Reshaping a nanobody against a bacterial PIN domain protein

A glutamate on a helix of the target, a bacterial PIN domain-containing protein, is surrounded by two loops of the starting nanobody, CDR1 and CDR3. All structures and binding effects described here are computed predictions, not laboratory measurements.

Target sequence: MSCFLDTHITIWLYEKRLDLLSEKAKQYIEKNDLFISPVVKLEIEYLFEIKKIKDNSETICNFLEKTIDLKIEKSSFPEIIKISLNEKWTRDPFDRIIVAHSKLKDYTLISKDKKINKNYFRTLY

Starting nanobody, numbered sequentially along the chain: EVQLVESGGGLVQPGGSLRLSCAASDYSPLIVGRGWYRQAPGKGREFVAAIKSGGSTEYADSVKGRFTISRDNSKNTVYLQMNSLRAEDTAVYYCAALSYLSDTPNYWGQGTQVTVSS

Backbone model:
């Protein structure tokens, strides 16, 4: 089966901040093929640019691809955006697109974010 | 969940050879290392050999030059070629796997007995 990771989960896997993941999330990640929306890569680059993290998106995504077979999911961006227009529970465009992409694929989304958990029933943490 | 099944153990004379196999089921791309441990009677489980997903290998000093770890990714199988066997190699041999999500091996086989005696 397949799942999406949100931006924080992706960064925590890279940094080996495994204490921030629940045992349930770890077990699910272990059993599933791992994907991110392309917008997660963009958000990682943004966080690097504003100095919230030390490594850029290319370094993080390439490391995780080589190490744990993380893939960037390639669904049509216009289709994702169409769904994201209905995600009015947040003003964060990254979260809207990440959840919309997860809904399009009907994949579980691994996320600790409380708003995401409230508004996408296939969210796991 | 990754399950590991060992085979190839048995009785062998000193100086002989055995080849152990460890097949993995329920593949996980998060497995970053595969290896072998052994436990002799009255002793703790000790490291023997490992192979990382990138292909690099590591051996305990007591087996260097005699044992070779290898893998066949198409069969999801790891091998331990044991040559020049000695009585002190007598143990239960356990296959192990290390997840990226763990600091120590977190998947273990049931073990296969290797007995070296004349």

That glutamate is target Glu30. The binder's Ser99 and Tyr107 hydrogen bond to it, and Ser28 bonds to its backbone. Binder Leu30, Tyr100 and Leu101 cover the largely hydrophobic surface nearby. Each variant replaces binder residues in the parent sequence, the best design so far, and is compared with it.

How do methionine in place of Pro29 and alanine in place of Leu101 affect recognition of the target?

Prediction: Recognition suffers badly. In the parent, Pro29 rests on target Asp69, and Leu101 on target Lys26, Ile29 and Glu30. The variant has no reliable pose, but alanine probably leaves a gap, while losing proline may loosen CDR1.

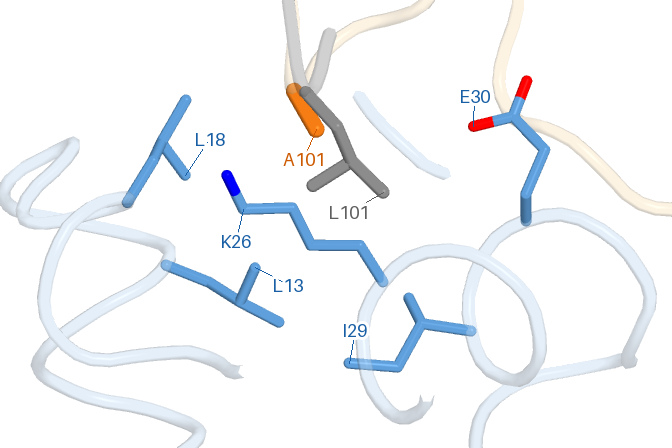
Alanine (orange) in place of Leu101 (gray), overlaid on the parent's pose, with target Lys26, Ile29 and Glu30 (blue). Each close-up shows one of several predicted models, with close polar atoms joined by dashes; the text goes by what most predictions agree on, which may be fewer bonds.

Will the variant with valine in place of Tyr100 and asparagine in place of Leu101 bind worse?

Prediction: Yes, far worse. Tyr100 lies against target Leu13, Lys16, Phe63, Thr67 and Ile68, and hydrogen bonds to the Leu13 backbone. Valine lacks that reach and asparagine is polar, which may explain why no convincing complex emerges.

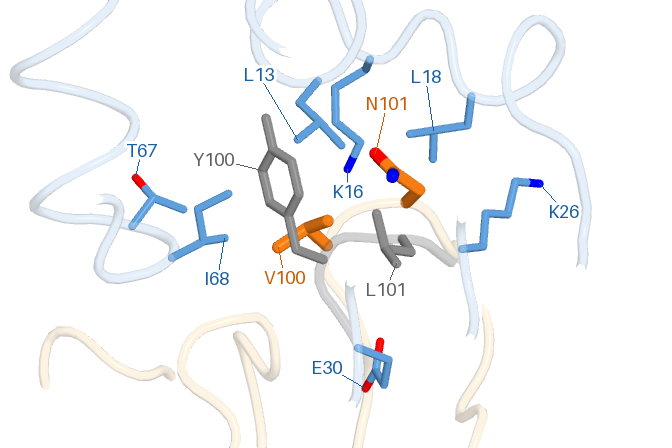
Valine and asparagine in place of Tyr100 and Leu101, overlaid on the parent's pose near target Leu13, Lys16 and Glu30.

Do glycine in place of Ser99, arginine in place of Tyr100 and isoleucine in place of Leu101 hurt or help binding?

Prediction: They hurt greatly. Glycine cannot make serine's side-chain bond to target Glu30, and arginine would bring charge into the ring's mostly nonpolar site. Either could contribute, though the new contacts are uncertain.

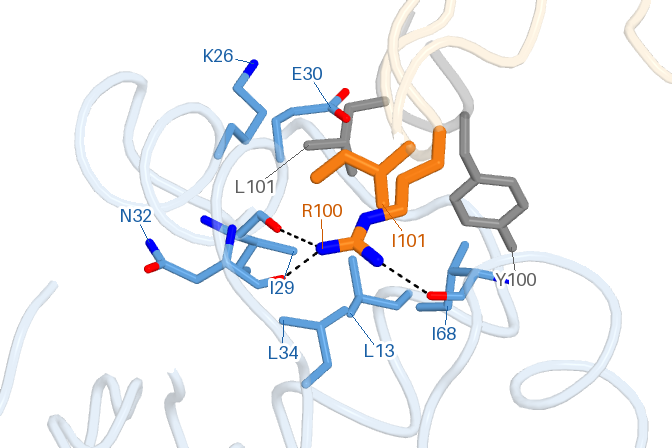
Arginine and isoleucine in place of Tyr100 and Leu101, with target Leu13, Ile29 and Ile68.

What happens to recognition with glycine in place of both Pro29 and Ser99, and aspartate in place of Leu101?

Prediction: It suffers. The binder cannot be placed with confidence. Two glycines may make the loops floppier, and aspartate would put a negative charge beside target Glu30.

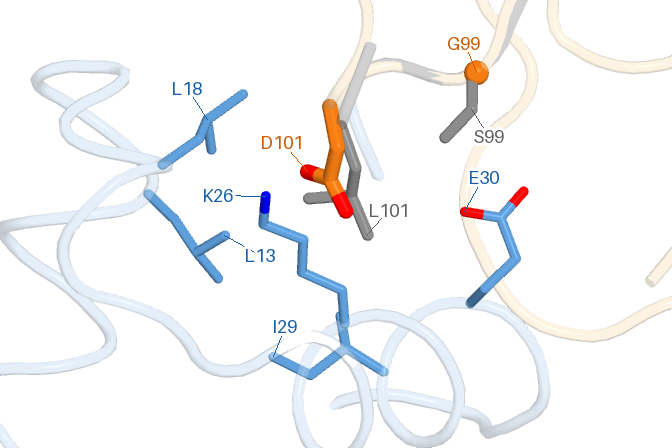
Aspartate and glycine in place of Leu101 and Ser99, overlaid on the parent's pose near target Ile29 and Glu30.

Is binding going to be worse with arginine in place of Leu30, isoleucine in place of Tyr100 and threonine in place of Tyr107?

Prediction: Yes, much worse. Leu30 sits among target Ile29, Leu34 and Ile68, probably a poor home for a charge. Both tyrosines and their hydrogen bonds go too, and no dependable pose remains to apportion blame.

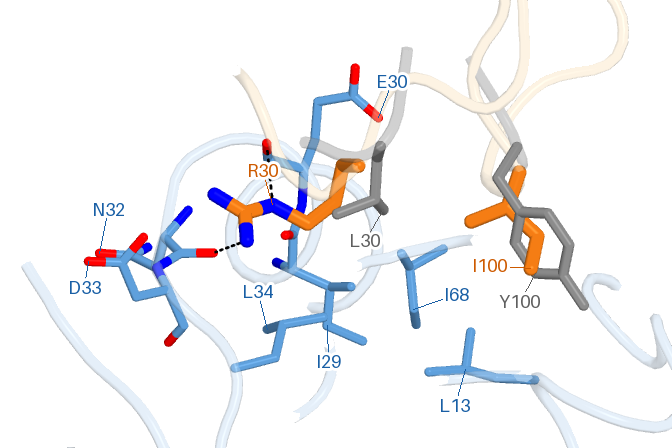
Isoleucine and arginine in place of Tyr100 and Leu30, with target Leu13, Ile29, Leu34 and Ile68.

Does it hurt or help to put arginine in place of Ser28 and lysine in place of Ser53?

Prediction: It helps. Ser53, in CDR2, has no steady partner, whereas lysine forms a salt bridge with target Asp69 and a hydrogen bond to the target's Thr67 backbone. Arg28 gives up serine's bond and only grazes target Glu30 and Lys31, so lysine is the likelier contributor. Both replacements enter the parent sequence.

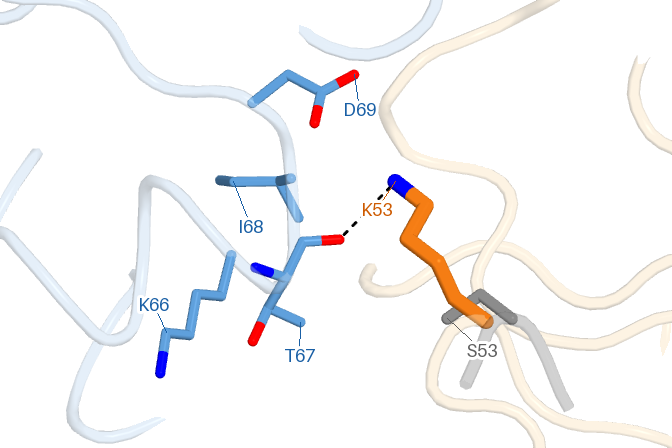
Lysine in place of Ser53, with target Thr67 and Asp69.

How does recognition respond to threonine in place of Tyr27, lysine in place of Arg28 and phenylalanine in place of Tyr100?

Prediction: It suffers. Phenylalanine keeps the ring's packing but has no hydroxyl for the target's Leu13 backbone. Thr27 loses a hydrogen bond to target Asp69, and binder Leu30 slips off target Leu34, while position 28 stays peripheral. The missing bonds are plausible causes.

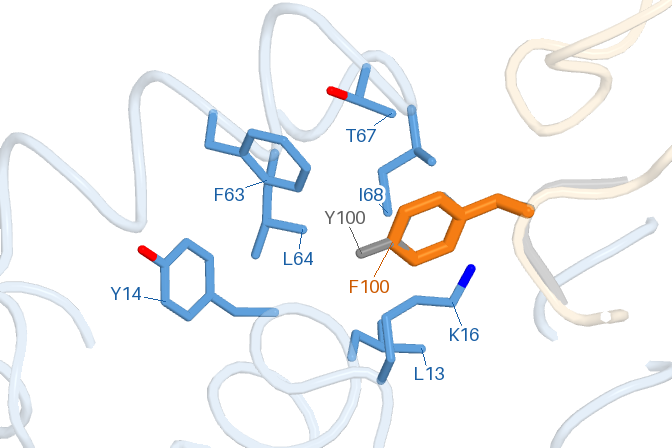
Phenylalanine in place of Tyr100, with target Leu13, Lys16 and Phe63.

Will isoleucine in place of Leu101 and serine in place of Tyr107 make binding worse?

Prediction: Yes, worse. Isoleucine keeps leucine's partners and adds target Leu18, but Ser107 loses the bond to target Glu30. That loss may outweigh new hydrogen bonds from binder Asn106 to target Glu30 and from binder Arg28 to the target's Lys31 backbone.

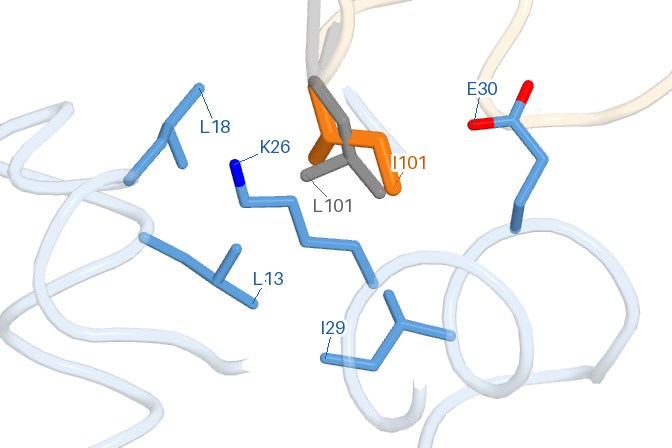
Isoleucine in place of Leu101, with target Leu18, Lys26, Ile29 and Glu30.

Is binding hurt or helped by glutamine in place of Arg28, arginine in place of Lys53 and alanine in place of Tyr107?

Prediction: It is hurt. Despite keeping the charge, Arg53 loses lysine's salt bridge and hydrogen bond, merely brushing target Lys66 and Thr67. Ala107 cannot bond to target Glu30, and binder Pro29 leaves target Asp69. These losses probably matter more than Gln28, which remains marginal.

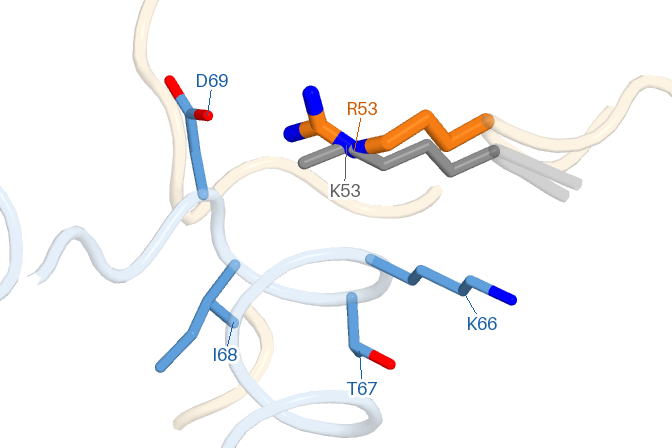
Arginine in place of Lys53, with target Lys66, Thr67 and Asp69.

What is the effect on recognition of isoleucine in place of Leu30 and alanine in place of Pro105?

Prediction: It looks essentially the same. Isoleucine keeps contact with target Glu30 and Ile68 but not Ile29 or Leu34, suggesting some latitude in hydrophobic shape. Position 105 has no lasting contact either way. The parent sequence is unchanged.

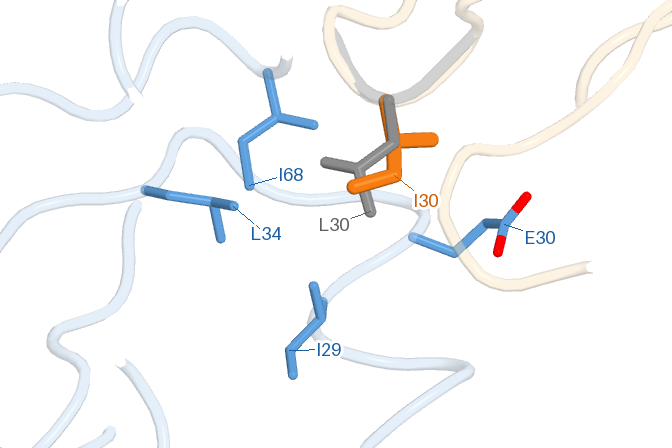
Isoleucine in place of Leu30, with target Ile29, Glu30, Leu34 and Ile68.

Does the variant with lysine in place of both Tyr27 and Leu101, and phenylalanine in place of Tyr100, bind worse?

Prediction: Yes, far worse. The hydroxyls that bond to target Asp69 and Leu13 disappear, and Lys101 would bring a positive charge near target Lys26. With no trustworthy pose, these remain possible explanations.

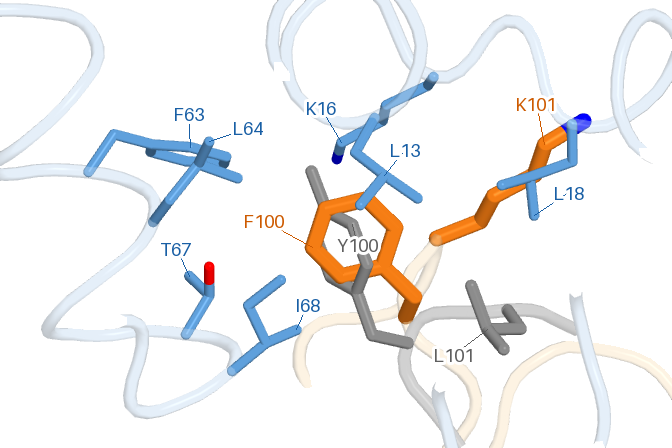
Phenylalanine and lysine in place of Tyr100 and Leu101, with target Leu13, Lys16 and Leu18.

Do glutamate in place of Val32, alanine in place of Ser99 and proline in place of Leu101 hurt or help?

Prediction: They hurt severely. The complex is poorly defined. Glutamate would add charge where valine skims target Thr67 and Ile68, alanine removes a bond to target Glu30, and proline may distort CDR3.

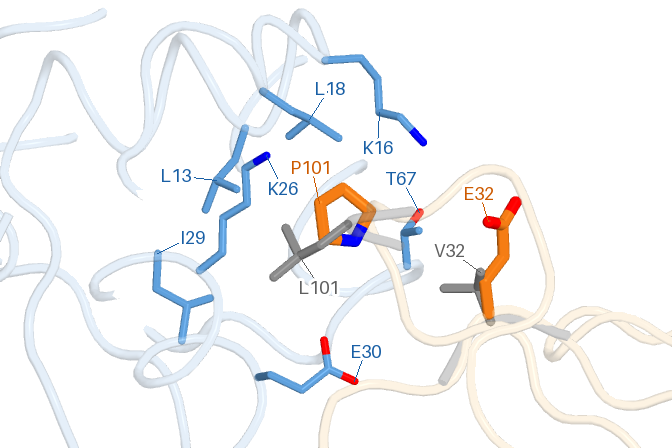
Proline and glutamate in place of Leu101 and Val32, overlaid on the parent's pose near target Ile29, Glu30 and Thr67.

How does recognition fare with lysine in place of Arg28, proline in place of Tyr100 and glycine in place of Ser102?

Prediction: It suffers greatly. Arg28 and Ser102 touch the target only lightly, so suspicion falls on proline, which has neither tyrosine's aromatic ring nor a backbone NH. No clear pose is available to check this.

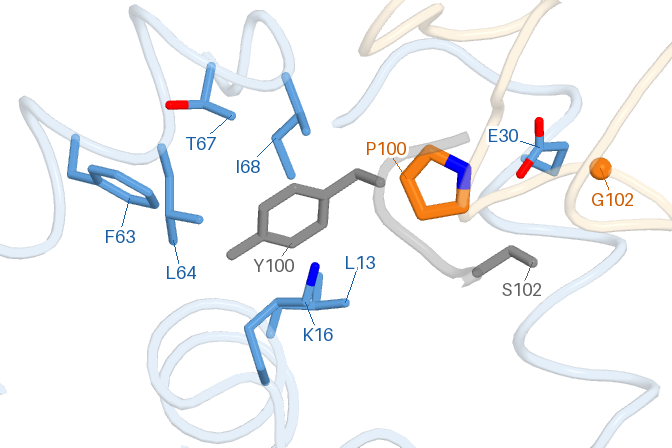
Proline and glycine in place of Tyr100 and Ser102, overlaid on the parent's pose near target Leu13, Lys16 and Phe63.

Will binding be worse with serine in place of Pro29, aspartate in place of Gly54 and histidine in place of Ser99?

Prediction: No, better. Where proline leans on target Asp69, Ser29 hydrogen bonds to the backbone of target Ile29 and Asn32, pairs main chains with target Glu30 and touches target Leu34. Asp54 gains contact with the oppositely charged target Lys66. His99 keeps the bond to target Glu30 and adds packing.

Elsewhere, binder Tyr27 now bonds to target Asp33, while a few contacts lapse, including the bond from binder Lys53 to target Thr67. The new backbone bonds may explain the gain, but no replacement is tested alone. All three join the parent sequence.

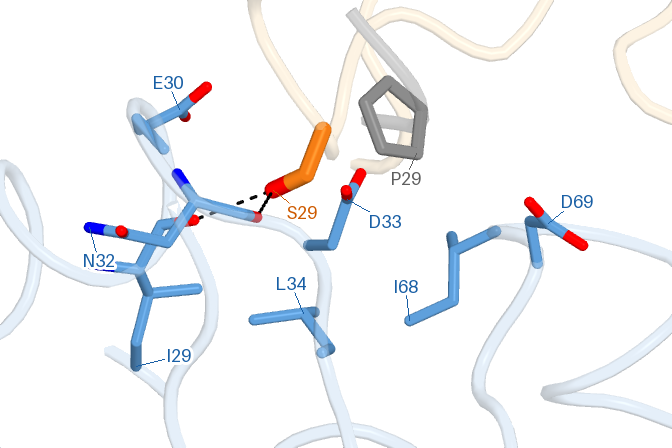
Serine in place of Pro29, with target Ile29, Glu30, Asn32 and Leu34.

Does binding lose or gain from arginine in place of Tyr27 and isoleucine in place of Val32?

Prediction: It loses heavily. Tyr27 lies against target Lys31, which could repel arginine, and Val32 meets target Thr67, where extra bulk may not fit. The variant's placement is too uncertain to tell.

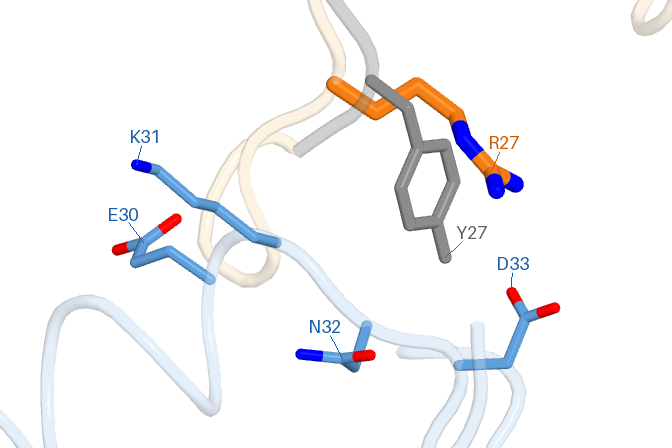
Arginine in place of Tyr27, overlaid on the parent's pose near target Lys31 and Asp33.

What do histidine in place of Ser29, alanine in place of Gly33 and arginine in place of Lys52 do to recognition?

Prediction: Recognition improves. His29 keeps the backbone bonds to target Glu30 and Asn32 and trades the one to target Ile29 for one to Ile68. It also packs against target Glu30, which gains hydrogen bonds from the backbones of binder His29 and Leu30, although binder Tyr27 releases target Asp33. Positions 33 and 52 have no steady contacts before or after, so histidine is the likeliest cause, though indirect effects are possible. All three replacements are kept.

This variant is the best overall, predicted to be far better than the start: EVQLVESGGGLVQPGGSLRLSCAASDYRHLIVARGWYRQAPGKGREFVAAIRKDGSTEYADSVKGRFTISRDNSKNTVYLQMNSLRAEDTAVYYCAALHYLSDTPNYWGQGTQVTVSS

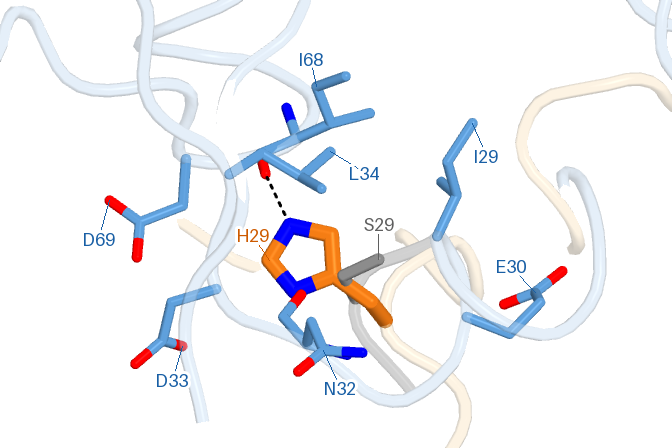
Histidine in place of Ser29, with target Glu30, Asn32, Leu34 and Ile68.



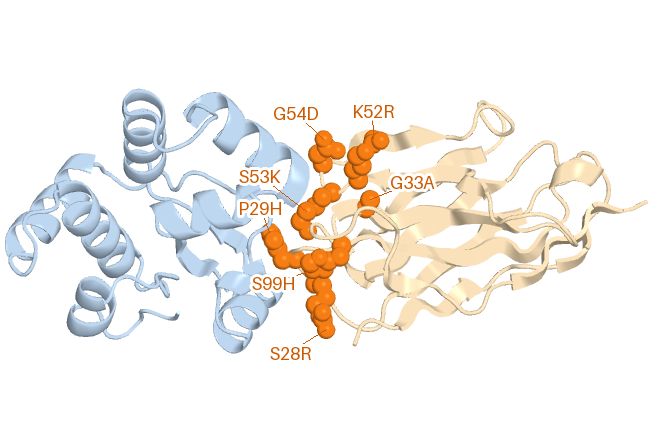
The final complex, with the target pale blue, the binder pale orange and side chains that differ from the start as orange spheres.

The predictions favor a binder that surrounds target Glu30 with hydrogen bonds and covers the hydrophobic surface beside it. In CDR1, that means histidine at 29 to reach the target backbone, leucine or isoleucine at 30, and retaining Tyr27 and Val32. In CDR2, they favor Lys53 near target Asp69 and Asp54 near target Lys66. In CDR3, they favor a hydrogen-bonding side chain at 99, tyrosine at 100 for both ring and hydroxyl, and leucine at 101. Tyr107 also seems worth keeping, although it has no steady contact in the final complex.

They disfavor variants that put charge at binder positions 30, 32, 100 or 101, proline at 100 or 101, or small side chains in place of the CDR3 tyrosines. Because every variant combines replacements, each single-position preference remains an inference.